The target is an RNase H type-1 domain-containing protein from Acer saccharum.

Target sequence: MEDEQASEFQWKLHVDGSSNTHGSGAGIVITTPEGDAVECAMRFDFKATNNQAEYEALLAGLRVCIALGADELEIYSDSQVVVNQVLDEYQAREEHTIAYLDIAKRLLRKFKMYKIR

Starting minibinder sequence: MPNIRIVILSVKIRPAKWDEEVIEQLQELIDKLERRITQSDDEEQNELMRMLIAAMKKILAKLRRQ

The two are predicted to dock like this:
Amino acid sequence: MEDEQASEFQWKLHVDGSSNTHGSGAGIVITTPEGDAVECAMRFDFKATNNQAEYEALLAGLRVCIALGADELEIYSDSQVVVNQVLDEYQAREEHTIAYLDIAKRLLRKFKMYKIR
Amino acid sequence: MPNIRIVILSVKIRPAKWDEEVIEQLQELIDKLERRITQSDDEEQNELMRMLIAAMKKILAKLRRQ
């Protein structure tokens, strides 16, 4: 029983991770079914690669969405690598990436329905 | 304090102005997050929620002063 067309006010998550010489961080925008946007800016307490920053942004965003009770979630990521790895179209080969992907998939199973693009 | 590697710098609500409806919506989000913390033993997620709650409460305090 999928309610895709009946839910015009579904949850949306936009994530954008970045890393530079002064630190690593992320931007998260969560849109509620009521149309409100929750925007979070985050800084990582560790030096991250761009790939790590993108995954950390995704995991943080997913955790917040779960906490807010999101059940139908559309996820937007600027990282084609992350998107394709979550969709199982690219194989994760690095130990850190495999660990990130495992956590992401565990979190994604908590939603009734999700799309990532 | 658990080993949380993420620091929430800011939380904004759109339209993040001082009207009464936004204040009520922020309070409801805070209440929902607080209830989730009491229902979960996932300490990593709970620490993220506590940080988010603290940021939202700071925003509420500013809005209510105006």
């Amino acid at each position: 029983m999928e309610d895709e067309q009946a839910s015009e006010f579904q949850w949306k998550l936009h994530v954008d991770g970045s890393s530079n010489t002064h630190g690593s961080g992320a931007g998260i925008v969560i849109t509620t079914p009521e149309g409100d946007a929750v925007e979070c800016a985050m800084r990582f307490d560790f030096k991250a690669t761009n790939n790590q920053a993108e995954y950390e942004a995704l995991l943080a965003g997913l955790r917040v969405c779960i906490a807010l009770g999101a059940d139908e979630l559309e996820i937007y990521s600027d990282s084609q690598v992350v998107v394709n790895q979550v969709l199982d179209e690219y194989q994760a080969r690095e130990e850190h990436t495999i660990a990130y992907l495992d956590i992401a998939k565990r979190l994604l199973r908590k939603f009734k329905m999700y799309k990532i693009r | 304090m658990p080993n949380i590697r993420i620091v929430i710098l800011s939380v904004k609500i759109r339209p993040a102005k001082w009207d009464e409806e936004v204040i009520e919506q922020l309070q409801e989000l805070i209440d929902k997050l607080e209830r989730r913390i009491t229902q979960s033993d996932d300490e990593e997620q709970n620490e993220l929620m506590r940080m988010l709650i603290a940021a939202m409460k700071k925003i509420l305090a500013k809005l209510r002063r105006q």

All structures and outcomes described here are predicted by a model, and none is measured in an experiment.

## Variant 1: K12V

The substitution K12V, in the binder's strand, leaves predicted affinity about the same. Both lysine and valine make a backbone-to-backbone hydrogen bond with target E39. Such a bond needs no particular side chain, which probably explains why the positive charge is dispensable. The starting design remains the reference.

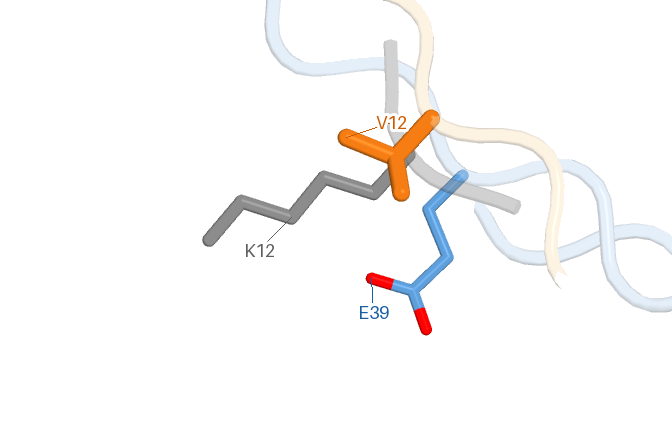
K12V beside target E39, with the old side chain in gray, the new one in orange and the target in blue. These views use one predicted model apiece and draw its polar contacts as dashes; the text goes by what most predictions agree on, which may be fewer bonds.

## Variant 2: I8T

With I8T, also in the strand, computed binding goes up. Isoleucine only grazes target A41 and M42, whereas threonine forms a backbone hydrogen bond with target R43. Binder V7 settles against target F44 and D45, while binder L9 loses its backbone bond to A41 and its packing against A41 and R43. Threonine keeps the branched shape that suits strands, and the gain may come from this local rearrangement. The variant becomes the reference.

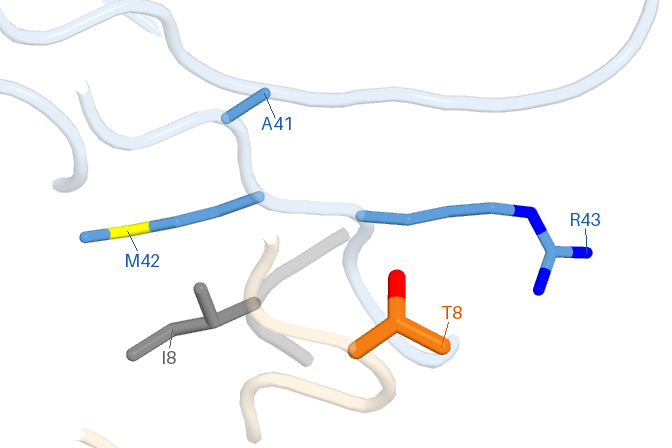
I8T with target A41, M42 and R43.

## Variant 3: S10G

S10G comes out behind in the prediction. The strand's backbone bond to target A41 survives, and binder R5 even gains contact with target D45, so the contacts do not explain the decline. Glycine's flexibility may make the strand harder to hold in shape. The reference keeps S10.

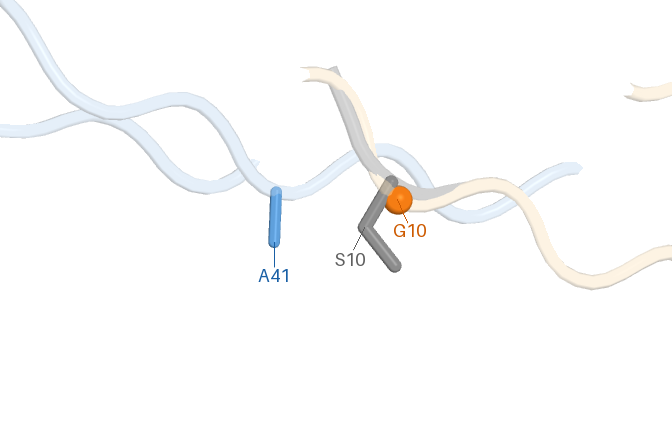
S10G next to target A41.

## Variant 4: L52D

Placing L52D in the binder's second helix is expected to reduce affinity sharply. Leucine rests against V64 on the target's helix, and with aspartate the model finds no reliable bound arrangement. Burying a charge against a nonpolar side chain is costly, which is the likely cause. L52 stays.

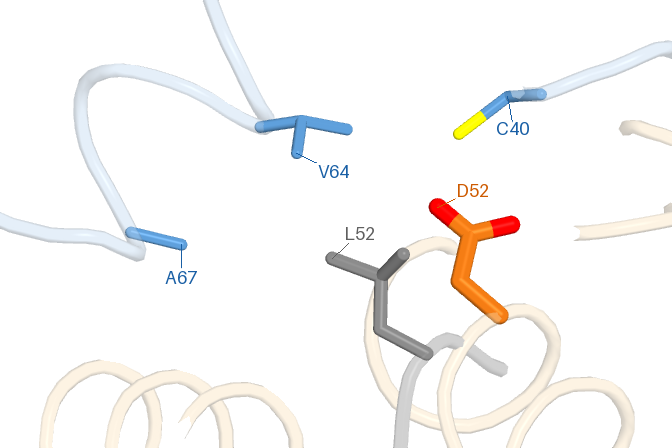
L52D with target C40, V64 and A67.

## Variant 5: R5E

Predicted affinity is far lower with R5E, in the loop before the binder's strand. Arginine makes a backbone bond with target D45, but the glutamate variant cannot be placed on the target with confidence. Although the original bond involves only backbone atoms, a negative side chain so near D45 may be repelled. The substitution is dropped.

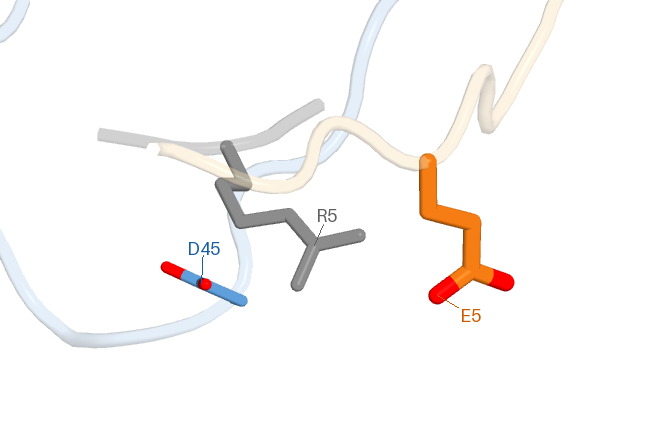
R5E near target D45, with the variant overlaid on the earlier design's pose.

## Variant 6: L48E

L48E, in the second helix, underperforms badly in silico. Leucine lies against target R63 and V64, and glutamate leaves the complex without a dependable pose. A salt bridge to R63 might seem available, but the result suggests that nonpolar packing matters more here. The reference is unchanged.

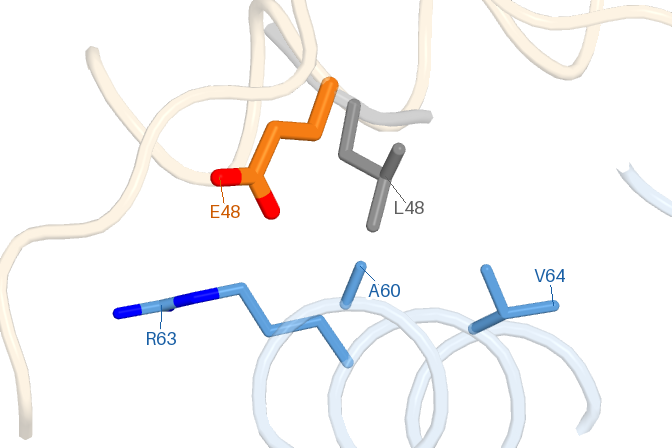
L48E with target A60, R63 and V64, superimposed on the earlier design's pose.

## Variant 7: V11K

Computed binding goes down steeply with the strand substitution V11K. Valine makes only light contact with target V38, E39 and C40, yet with lysine the model cannot settle on a binding mode. So light a contact hardly explains the size of the loss. A long, charged side chain may fit poorly here or disturb the binder's own fold. V11 is retained.

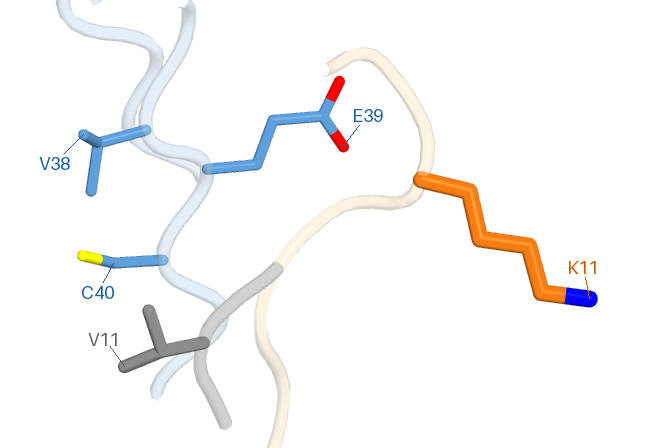
V11K with target V38, E39 and C40, overlaid on the earlier design's pose.

## Variant 8: M1K

M1K makes no clear difference to predicted affinity. Neither residue at the tip of the binder's opening loop holds a steady contact with the target, consistent with a loose terminus. Binder R5 picks up packing against target D45, to no evident benefit. The reference keeps M1.

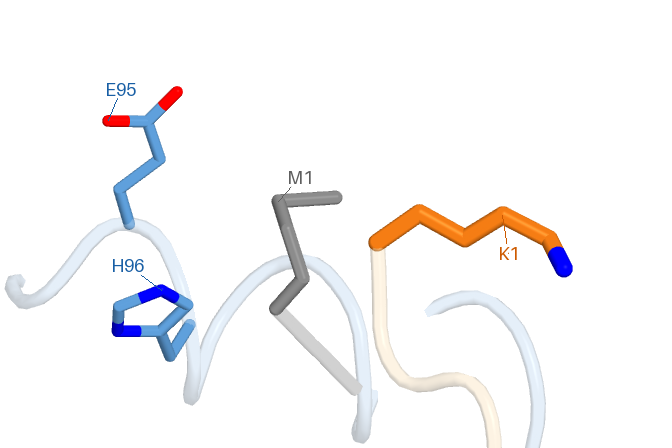
M1K with target E95 and H96.

## Variant 9: L48K

L48K comes out far behind in the prediction. Leucine's contact with target R63 and V64 again gives way to an uncertain pose. Lysine could be repelled by R63, but glutamate fares similarly, so the simpler inference is that this position needs a nonpolar side chain. L48 stays.

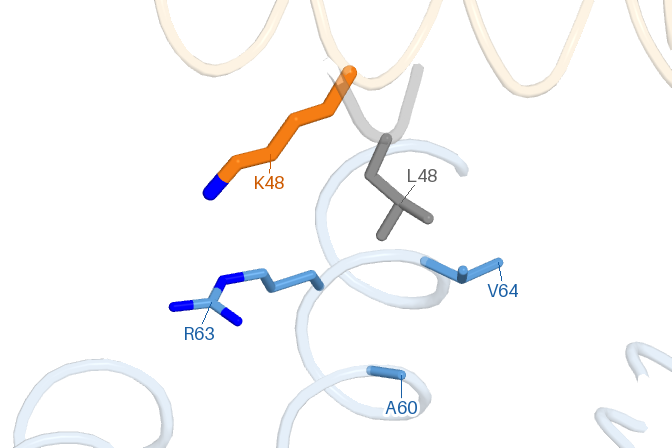
L48K with target A60, R63 and V64.

## Variant 10: K32Y

Predicted affinity is lower with K32Y, in the binder's first helix. Lysine donates a hydrogen bond to the backbone of target L68, at the end of the target's helix, whereas tyrosine merely brushes A67, L68 and G69. Binder R36 also loses its packing against target A67, and new contacts from binder I4 to target L59 and binder R5 to target D45 do not compensate. The rigid ring probably suits this helix end less well than a flexible lysine. The variant is set aside.

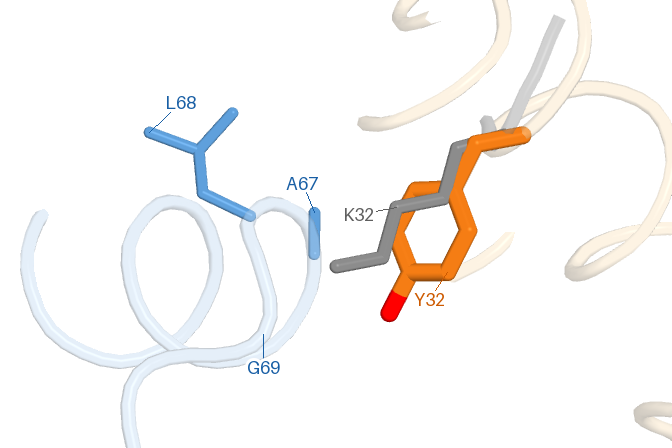
K32Y with target A67, L68 and G69.

## Variant 11: A16S

A16S, in the loop after the strand, performs about as well as the reference in silico. Serine keeps alanine's contact with target G35 and its backbone bond to D36, and adds hydrogen bonds to D36 and the backbone of E34. Binder Q45 also bonds to target R63, and binder R5 leans on target D45. The new bonds may do little more than replace bonds to water. A16 is kept.

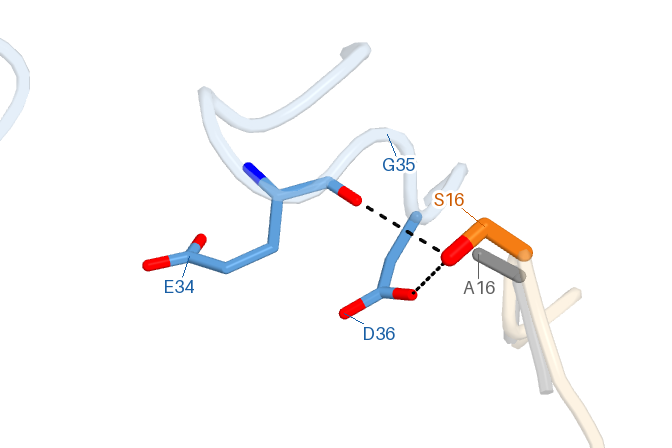
A16S with target E34, G35 and D36.

## Variant 12: R36A

With R36A, in the first helix, computed binding goes up by a wide margin. Arginine lies against target A67 and bonds to the backbones of I66 and A67, while alanine keeps only the contact with A67. Binder K32 and Q45 lose their bonds to the backbones of target L68 and R63. Meanwhile binder M1, R5 and M56 gain packing against target I103, D45 and V38, respectively.

The lost hydrogen bonds make the result hard to explain from contacts alone. A small, helix-favoring residue may let the binder seat more comfortably, without the cost of pinning down a long, charged side chain. This variant becomes the reference.

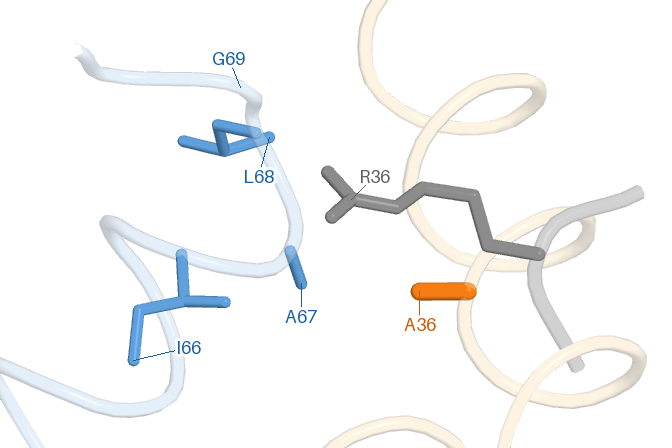
R36A with target I66, A67, L68 and G69.

## Variant 13: L48K

On the reference that now carries A36, L48K is once more expected to reduce affinity greatly. Leucine here sits against target A60 and V64, and lysine again yields no trustworthy pose. The preference for a nonpolar side chain appears to outlast the shift in neighbors. L48 remains.

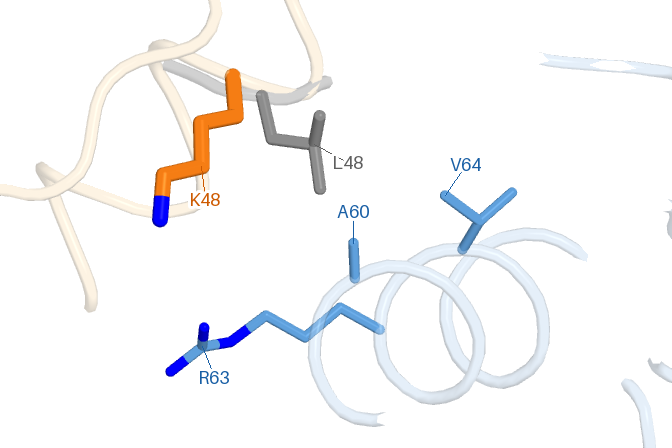
L48K with target A60, R63 and V64, laid over the earlier design's pose.

## Variant 14: Q25R

Q25R, in the first helix, outperforms the reference in silico. Glutamine scarcely reaches target D36, but arginine lies along E34 and D36 and forms a salt bridge with D36. Binder L29 gains contact with target T32, while binder M56 loses its contact with target V38. A longer, positive side chain complements this acidic patch and is the likely source of the gain. The variant is the new reference.

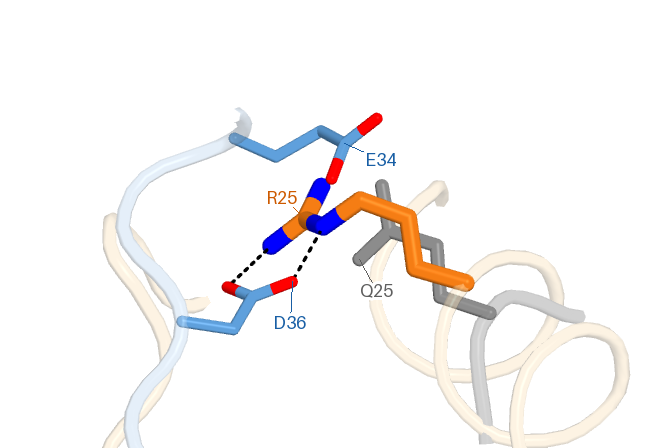
Q25R with target E34 and D36.

## Variant 15: L9I

Predicted affinity holds level with L9I, in the strand. Leucine touches target C40 and M42, and isoleucine only M42. Nonpolar contact with M42 seems to be enough, whichever way the side chain branches. The reference keeps L9.

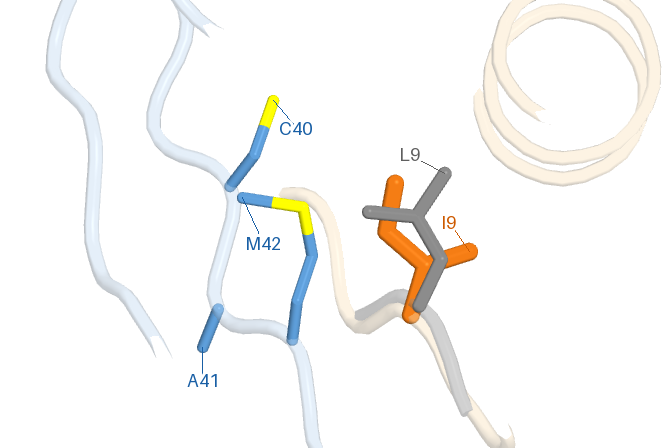
L9I with target C40, A41 and M42.

## Variant 16: S10T

S10T comes out roughly even in the prediction. Threonine makes the same backbone bond to target A41 as serine. Taken with S10G, this suggests that the position benefits from a side chain that restrains the backbone, and that an extra methyl group adds little. S10 stays.

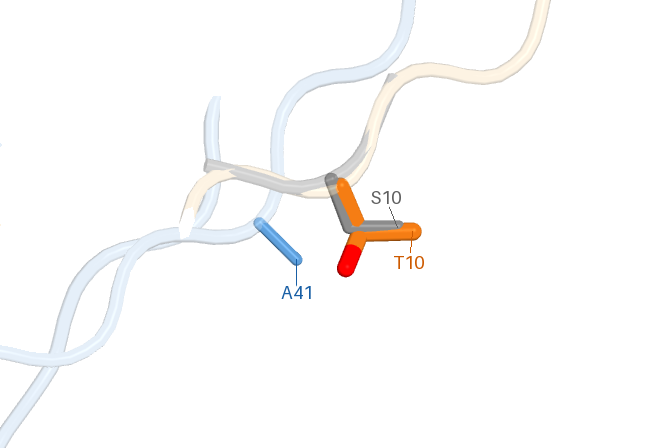
S10T next to target A41.

## Variant 17: L33F

Computed binding barely moves with L33F, in the first helix. Phenylalanine keeps leucine's contacts with target A67 and L68 and extends to V64, but binder L29 loses touch with target T32. The nonpolar patch apparently accepts the ring, with gain and loss perhaps cancelling. L33 is retained.

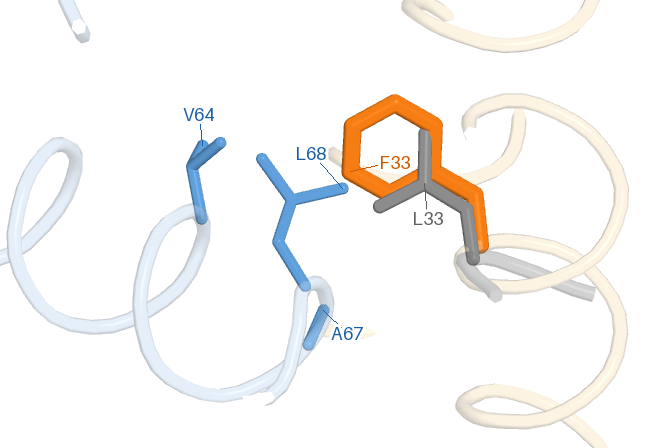
L33F with target V64, A67 and L68.

## Variant 18: I6H

I6H, in the loop before the strand, is expected to leave affinity much as it is. Isoleucine nestles against target M42 and F44, whereas histidine lies against D45 and takes over the backbone bond that binder R5 made to it. Binder V7 gains contact with target M42 but loses its backbone bond to R43 and its packing against D45. This segment seems able to adopt alternative arrangements of similar merit. The reference keeps I6.

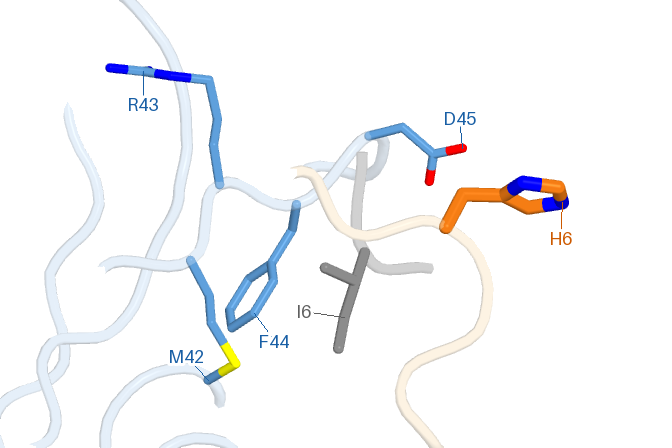
I6H with target M42, R43, F44 and D45.

## What the predictions favor

The best design overall carries I8T, R36A and Q25R. Its predicted affinity is far higher than that of the starting design, and its interface is modelled with confidence.

Final sequence: MPNIRIVTLSVKIRPAKWDEEVIERLQELIDKLERAITQSDDEEQNELMRMLIAAMKKILAKLRRQ

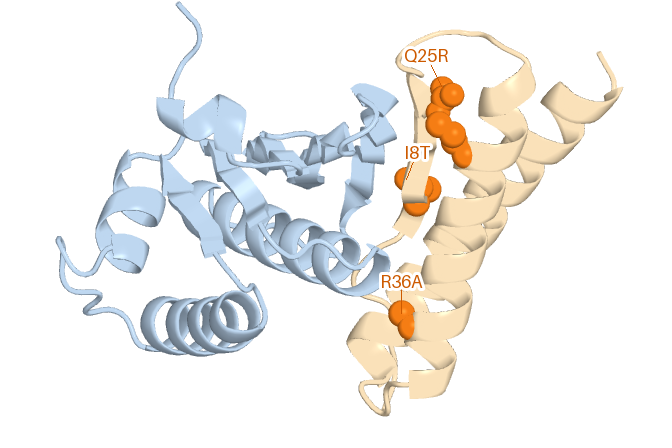
The whole final complex, with the target in pale blue, the binder in pale orange and the side chains that differ from the start as orange spheres.

The predictions favor a binder that pairs a strand with the target's A37 to R43 segment. Binder V7, T8, S10, K12 and R14 supply the backbone bonds, and R5 continues the pairing to target D45. Threonine is preferred to isoleucine at binder position 8, serine or threonine suits position 10, and lysine or valine suits position 12. Binder I6, L9 and I13 add nonpolar contact with target F44, M42 and V38, with some latitude at positions 6 and 9.

Against the target's helix, the predictions favor nonpolar side chains. Binder L48 meets A60, M49 and L52 meet V64, and L29 and L33 cover L68, with L33 also reaching A67. Beside target A67, alanine at binder position 36 is strongly preferred to arginine. Positive charge fits beside the acidic residues, where binder R25 pairs with target D36 and binder R14 with target E39.

The substitutions to avoid, by these predictions, are charge of either sign at binder position 48, aspartate at 52, lysine at 11 and glutamate at 5, and less severely glycine at 10 and tyrosine at 32. Extra hydrogen bonds alone are no assurance of higher predicted affinity against this target.